Scientist: The target is an Smr domain-containing protein from Oscillospiraceae. Its site spans helices and loops, and mixes oily side chains with charges of both signs. How does a nanobody cover the first kind while accommodating the second?

The target sequence: MKAITRELNLELGRPTADEALRRLEAELEAARHMNTPLLKLIHGYGSSGKGGRIRTASRKYLLAQQEKGRIAAVVPGERFTIFDETTRRALQQYPHLRQDRDLERENMGVTFVFMRRF

The starting nanobody: QVQLVESGGGSVQAGGSLRLSCAASGQTSGILLIGWFRQAPGKEREGVAALGFITGKTYYADSVKGRFTVSLDNAKNTVYLQMNSLKPEDTALYYCAAFNRRLSGGSLEDLFDYWGQGTQVTVSA

Here is the predicted structure of the unmutated complex.
Amino acid sequence: MKAITRELNLELGRPTADEALRRLEAELEAARHMNTPLLKLIHGYGSSGKGGRIRTASRKYLLAQQEKGRIAAVVPGERFTIFDETTRRALQQYPHLRQDRDLERENMGVTFVFMRRF
Amino acid sequence: QVQLVESGGGSVQAGGSLRLSCAASGQTSGILLIGWFRQAPGKEREGVAALGFITGKTYYADSVKGRFTVSLDNAKNTVYLQMNSLKPEDTALYYCAAFNRRLSGGSLEDLFDYWGQGTQVTVSA
């Protein structure tokens, strides 16, 4: 149950975008090997002077991984709403997300990564 | 438990306006969205508009964009649907429904856990 969503704070330690991206790459590798179905990334969006850079780098990398078939879906926090088709499918597959604090909040500082197709 | 009561329906000529109300009571702290749906005779129910309770963000079907506006009065726990420039095609039974944090469903419409009884809107040519 608690192992379904792995939460990753990519801002921890005030890293550069490159350092945060390397952490994300390692965590995606681990998620594939451990069959972790869902990651929630915390990357910010503008409050620290570096917020936009970690978000931008992370989302670009995730989209490339999705194009390669290595992850199934990416839902930005601003699209974490029942009006997004991927979010609706995710809520059906992972009902605990209905209680996630960011549901319907348009939190631009987070991104959801789904490792398995639903 | 959440109770939803619609009001404000009625008859109006094409080009007219109506304002529907959806009053929410009970355990309203768990509501994430209120949506408006409509069903015309012989047709499937369709989503019309919605409002997020946390963000205040609004959503509209393409057929009503620019004509309908959804809003929230927090003090009254009431969501309004302002319907302007009404057309005969808007004639339907209008429902409000709540998407609540604590329950889940299977389909899109099943994601909405609580439904009102509906209020009739009739638009004559």

Colleague: All the structures and changes in binding here are computed, not measured. Numbering is sequential along each chain, with no antibody scheme. At the start, the binder's CDR1 lies against target I82, F83, L103 and E104, and CDR2 meets target F83, R105 and E106. CDR3 reaches from target I82 and L103 across the helical residues R88, Q92 and R98.

Scientist: Relative to the start, would E109D in the binder be expected to raise or lower binding?

Colleague: Raise it, most likely, and by a lot. In CDR3, E109 has no steady target contact, while the shorter D109 just grazes target Q92. Binder L108 gains packing on target P95, while binder A50 and R101 lose theirs on target F83 and Q99. Shortening the acid may let the loop settle better, though these contacts hardly explain so large a gain. The mutation is carried forward.

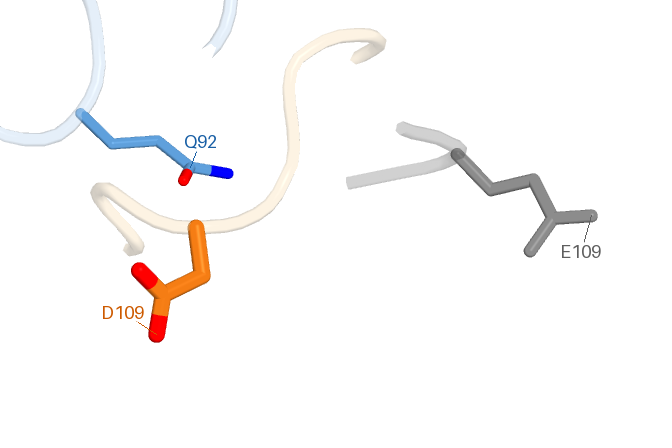
E109D near target Q92, with the old binder laid onto the new pose, the old side chain gray, the new one orange and the target's residues blue. In every panel, a dashed line is a polar contact in that particular model; only those that persist from model to model count as bonds in the text.

Scientist: Could L33T, A50I, K57R and Y59R together cost the binder some of its grip?

Colleague: Yes, the predicted grip loosens. In CDR1, T33 keeps target I82 but loses leucine's contact with F83. In CDR2, I50 rests on target F83, which alanine only brushed, R59 takes over tyrosine's contact with that ring, and R57 preserves the salt bridge to target E106. More polar surroundings may suit F83 poorly, but no single mutation can be blamed.

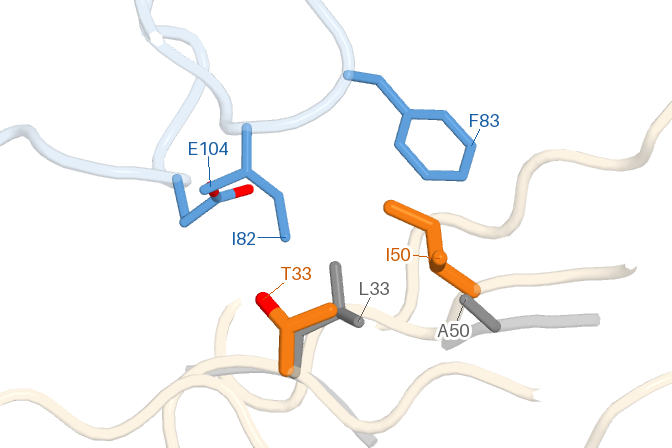
L33T and A50I with target I82, F83 and E104.

Scientist: Is L33R something I'd regret ordering, binding-wise?

Colleague: Probably; predicted binding gets far worse. Binder L33 lies against target I82 and F83, and arginine would bring a long, charged side chain to that oily pair. That is only an inference, because the variant has no reliable pose.

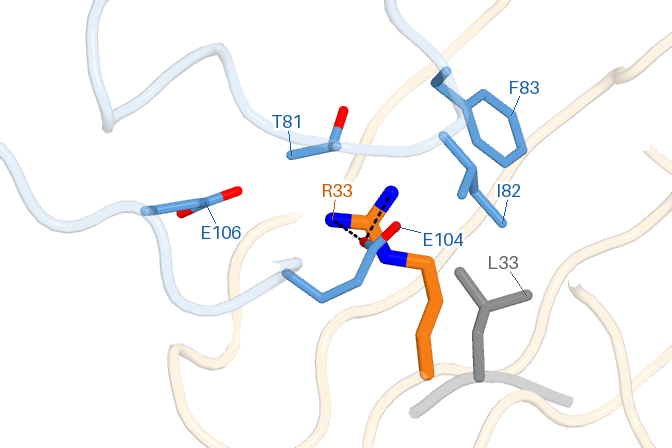
L33R with target T81, I82, F83, E104 and E106.

Scientist: After F99T, does the binder attach better than before?

Colleague: No, it is expected to attach far less well. F99 in CDR3 touches target I82, R98, L103 and E104, linking separate stretches of the site. The variant cannot be placed with confidence, but a small, polar threonine presumably cannot fill the ring's space.

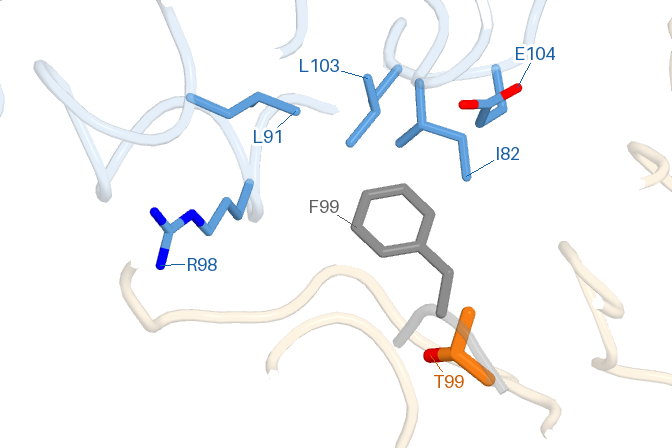
F99T among target I82, L91, R98, L103 and E104.

Scientist: F99W would impair recognition of the target. True?

Colleague: True, predicted recognition is badly impaired. Tryptophan is still aromatic, yet no dependable pose emerges to replace phenylalanine's contacts. The space between target I82 and L103 may be too tight for a double ring.

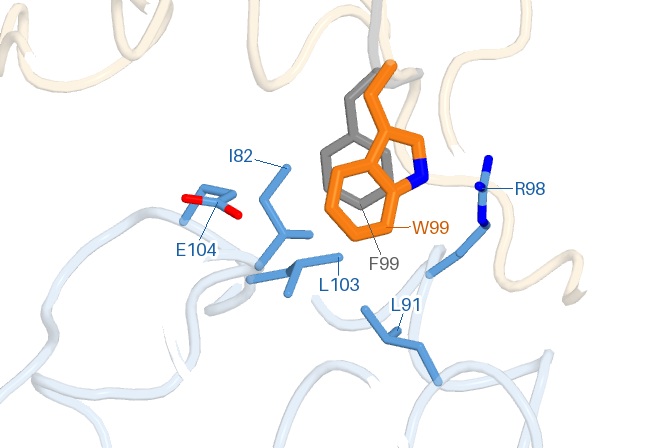
F99W laid onto the earlier design's pose, with target I82, L91, R98, L103 and E104.

Scientist: Against the best design so far, would L111P raise or lower binding?

Colleague: Lower it sharply, the prediction says. L111 in CDR3 nestles against target I82, R88 and L91 and makes a backbone hydrogen bond to target R98. Proline keeps that bond but loses all the packing, and binder L108 comes off target P95. Leucine's reach seems to matter, and proline may also distort the loop.

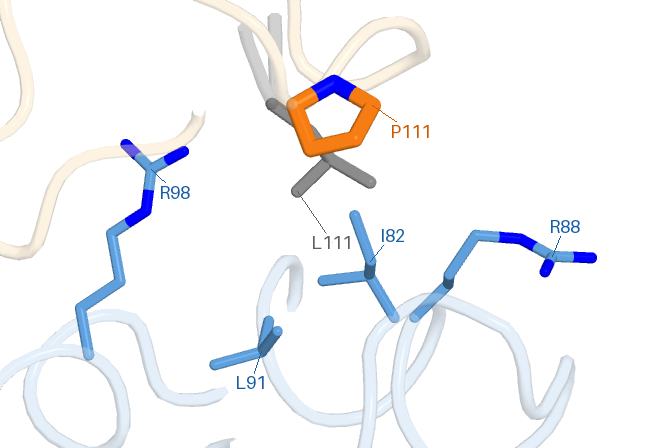
L111P with target I82, R88, L91 and R98.

Scientist: Could the binder's R101E mutation loosen its grip?

Colleague: Yes, the modelled grip loosens greatly. This CDR3 arginine sits near the positive target R105, so an acid looks attractive on paper. But the arginine also hydrogen-bonds to the backbone of target R98 and D100, and a glutamate side chain cannot donate such bonds. That may be the cost, although the variant's pose is too uncertain to tell.

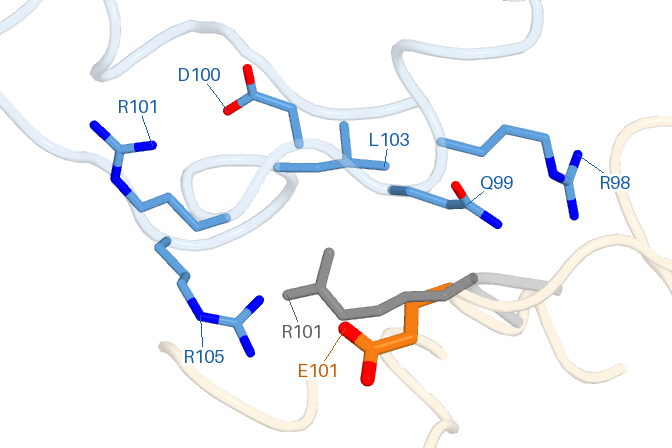
Binder R101E with target R98, Q99, D100 and R105.

Scientist: Would I regret ordering Y59F?

Colleague: Probably; computed binding gets worse. Either ring at this CDR2 position leans on target F83. Elsewhere, binder A50 gains contact with F83, and binder L103 replaces L108 against target P95. These contacts don't explain why removing the hydroxyl hurts.

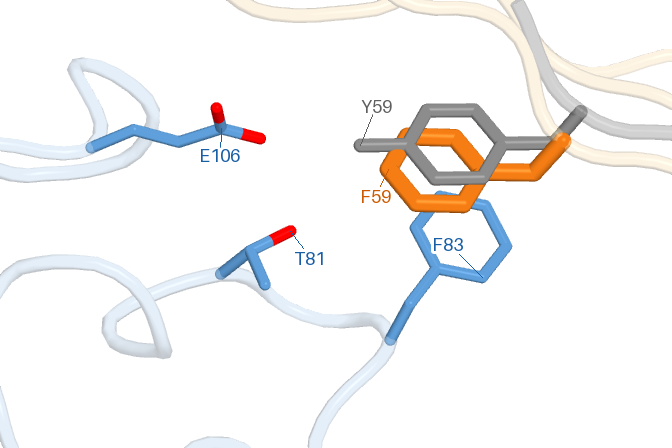
Y59F beside target T81, F83 and E106.

Scientist: Does the binder attach better with D113W?

Colleague: No, it is predicted to attach much less well. D113 in CDR3 forms a salt bridge with target R98. Tryptophan removes the charge and adds bulk, and without a trustworthy pose, either could be responsible.

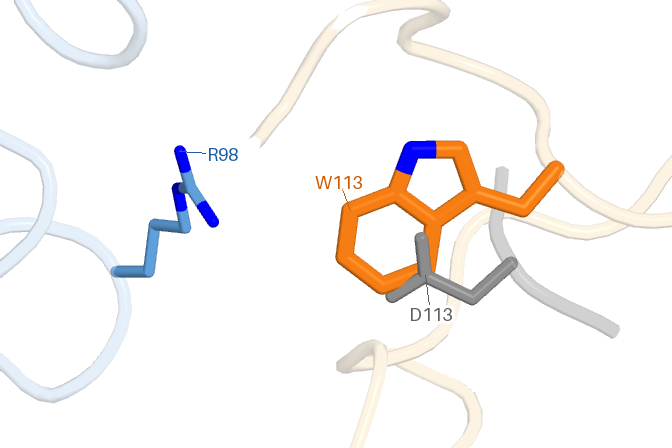
D113W with target R98.

Scientist: D113I would impair recognition. True?

Colleague: True, and severely, in the prediction. Isoleucine cannot form the salt bridge either, and the pose is again unresolved. Since it is much smaller than tryptophan, losing the acid opposite target R98 is the likelier shared cause.

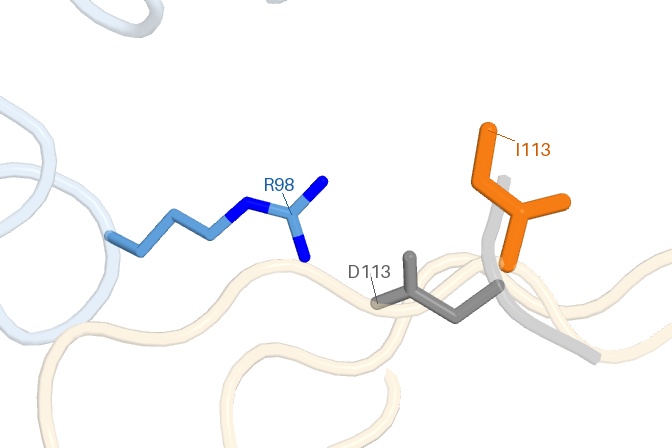
D113I laid onto the earlier design's pose, with target R98.

Scientist: Would L33V be expected to raise or lower binding, relative to the best design so far?

Colleague: Raise it, most likely. Valine retains leucine's contacts with target I82 and F83 and adds target E104, while binder A50 settles onto F83. A shorter side chain that remains nonpolar may let the surfaces fit more closely. The best design so far now carries E109D and L33V.

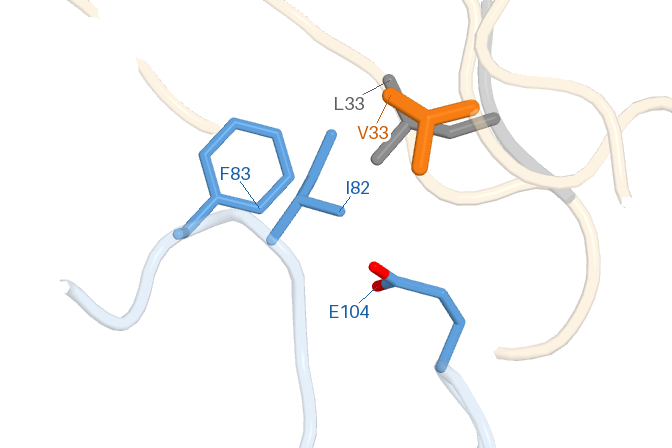
L33V with target I82, F83 and E104.

Scientist: Could G30D cost the binder some grip?

Colleague: No, the predicted grip stays about as before. Neither glycine nor aspartate at this CDR1 position makes lasting contact with the target, which probably explains the indifference. The best design so far is unchanged.

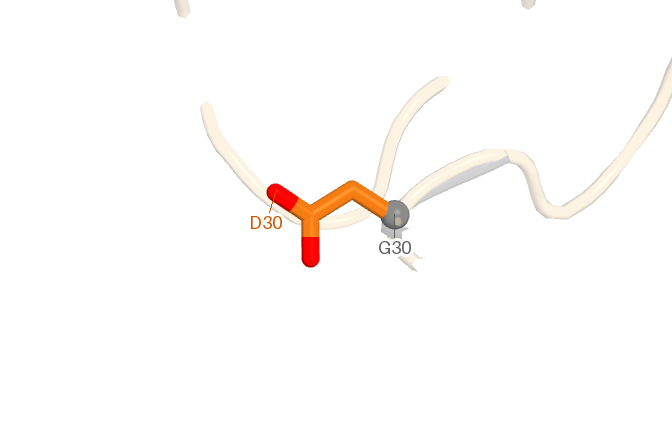
G30D, with no target residue close enough to be drawn.

Scientist: Is L32D an order I'd regret?

Colleague: Probably; expected binding falls steeply. L32 in CDR1 rests against target L103 and E104, whereas aspartate holds on to neither. It offers little oily surface to the target's leucine and may be repelled by the glutamate. Contacts around target R98 also rearrange.

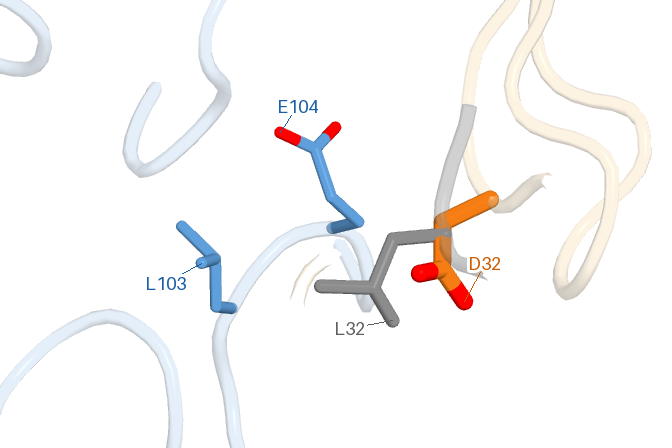
L32D with target L103 and E104.

Scientist: After F99P, does the binder attach any better?

Colleague: No, its modelled attachment is far weaker. No credible pose shows what becomes of phenylalanine's contacts with target I82, R98, L103 and E104. Proline probably leaves much of that space empty, and it constrains the backbone too.

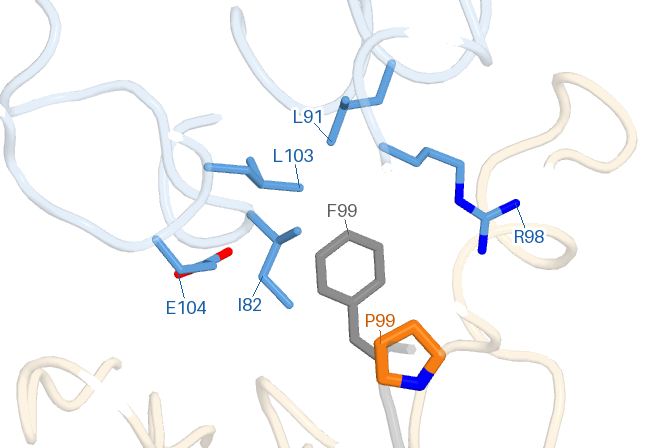
F99P among target I82, L91, R98, L103 and E104.

Scientist: F99Y would impair recognition. True?

Colleague: True, computed recognition suffers greatly. Of phenylalanine's partners, tyrosine keeps only target L103. Binder L32 loses that same target leucine, and binder N100 and R101 lose hydrogen bonds to target R98. Even an added hydroxyl seems hard to accommodate. Taken with threonine, tryptophan and proline, this suggests a space closely matched to phenylalanine in shape and polarity.

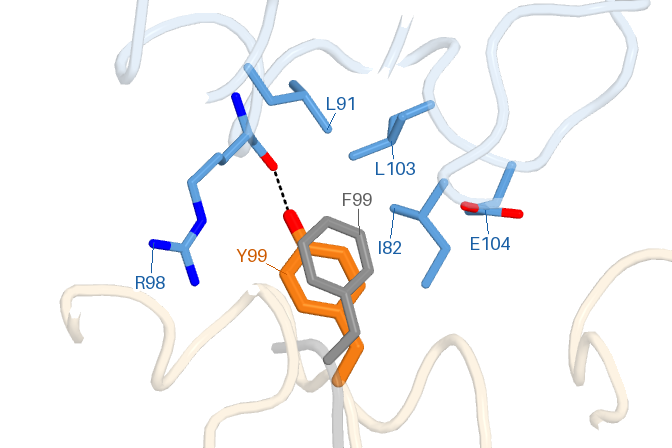
F99Y among target I82, L91, R98, L103 and E104.

Scientist: Would G30D, N100T, R102N and F112Y together raise or lower binding?

Colleague: Raise it, according to the prediction. D30 still has no steady partner. In CDR3, T100 keeps the backbone hydrogen bond to target R98, N102 skims target R98 where arginine skimmed Q99, and Y112 sits on target I82 as phenylalanine did. Binder F99 gains target L91 and binder L103 gains target Q99, while binder R101 loses its hydrogen bonds to the target backbone. Better loop packing may outweigh that loss, but no one mutation can take the credit. All four are kept.

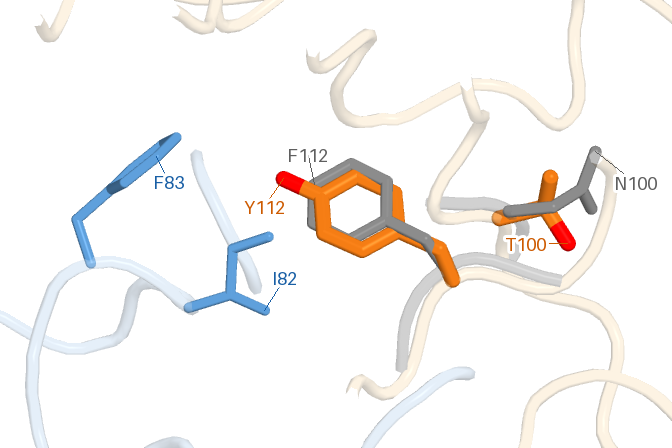
F112Y and N100T with target I82 and F83.

Scientist: Which design is best overall?

Colleague: The one with G30D, L33V, N100T, R102N, E109D and F112Y, which is predicted to bind far better than the start and has a confidently modelled interface.

Its sequence: QVQLVESGGGSVQAGGSLRLSCAASGQTSDILVIGWFRQAPGKEREGVAALGFITGKTYYADSVKGRFTVSLDNAKNTVYLQMNSLKPEDTALYYCAAFTRNLSGGSLDDLYDYWGQGTQVTVSA

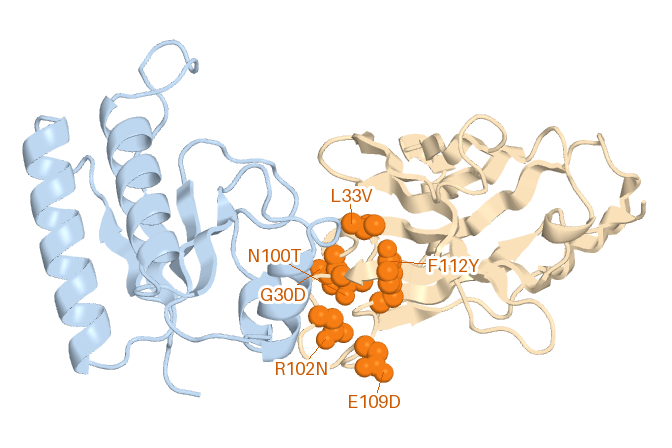
The whole final complex, with the target pale blue, the binder pale orange and the side chains that differ from the start as orange spheres.

Scientist: So what does this target want from a binder?

Colleague: The predictions favor closely fitted nonpolar side chains with charge pairs alongside. On the binder, that means phenylalanine at 99 between target I82, L91 and L103, leucine at 32 against target L103, leucine at 111 against target R88 and L91, and a compact valine at 33 over target I82 and F83. They favor aspartate at 113 opposite target R98, and binder K57 keeps its salt bridge to target E106, though that position is never changed alone. They also prefer tyrosine to phenylalanine at binder 59 and aspartate to glutamate at 109, for less evident reasons.

On the same evidence, avoid putting aspartate at binder 32 or arginine at 33, resizing or hydroxylating the ring at 99, reversing the charge at 101, placing proline at 111, or trading the acid at 113 for a hydrophobic side chain.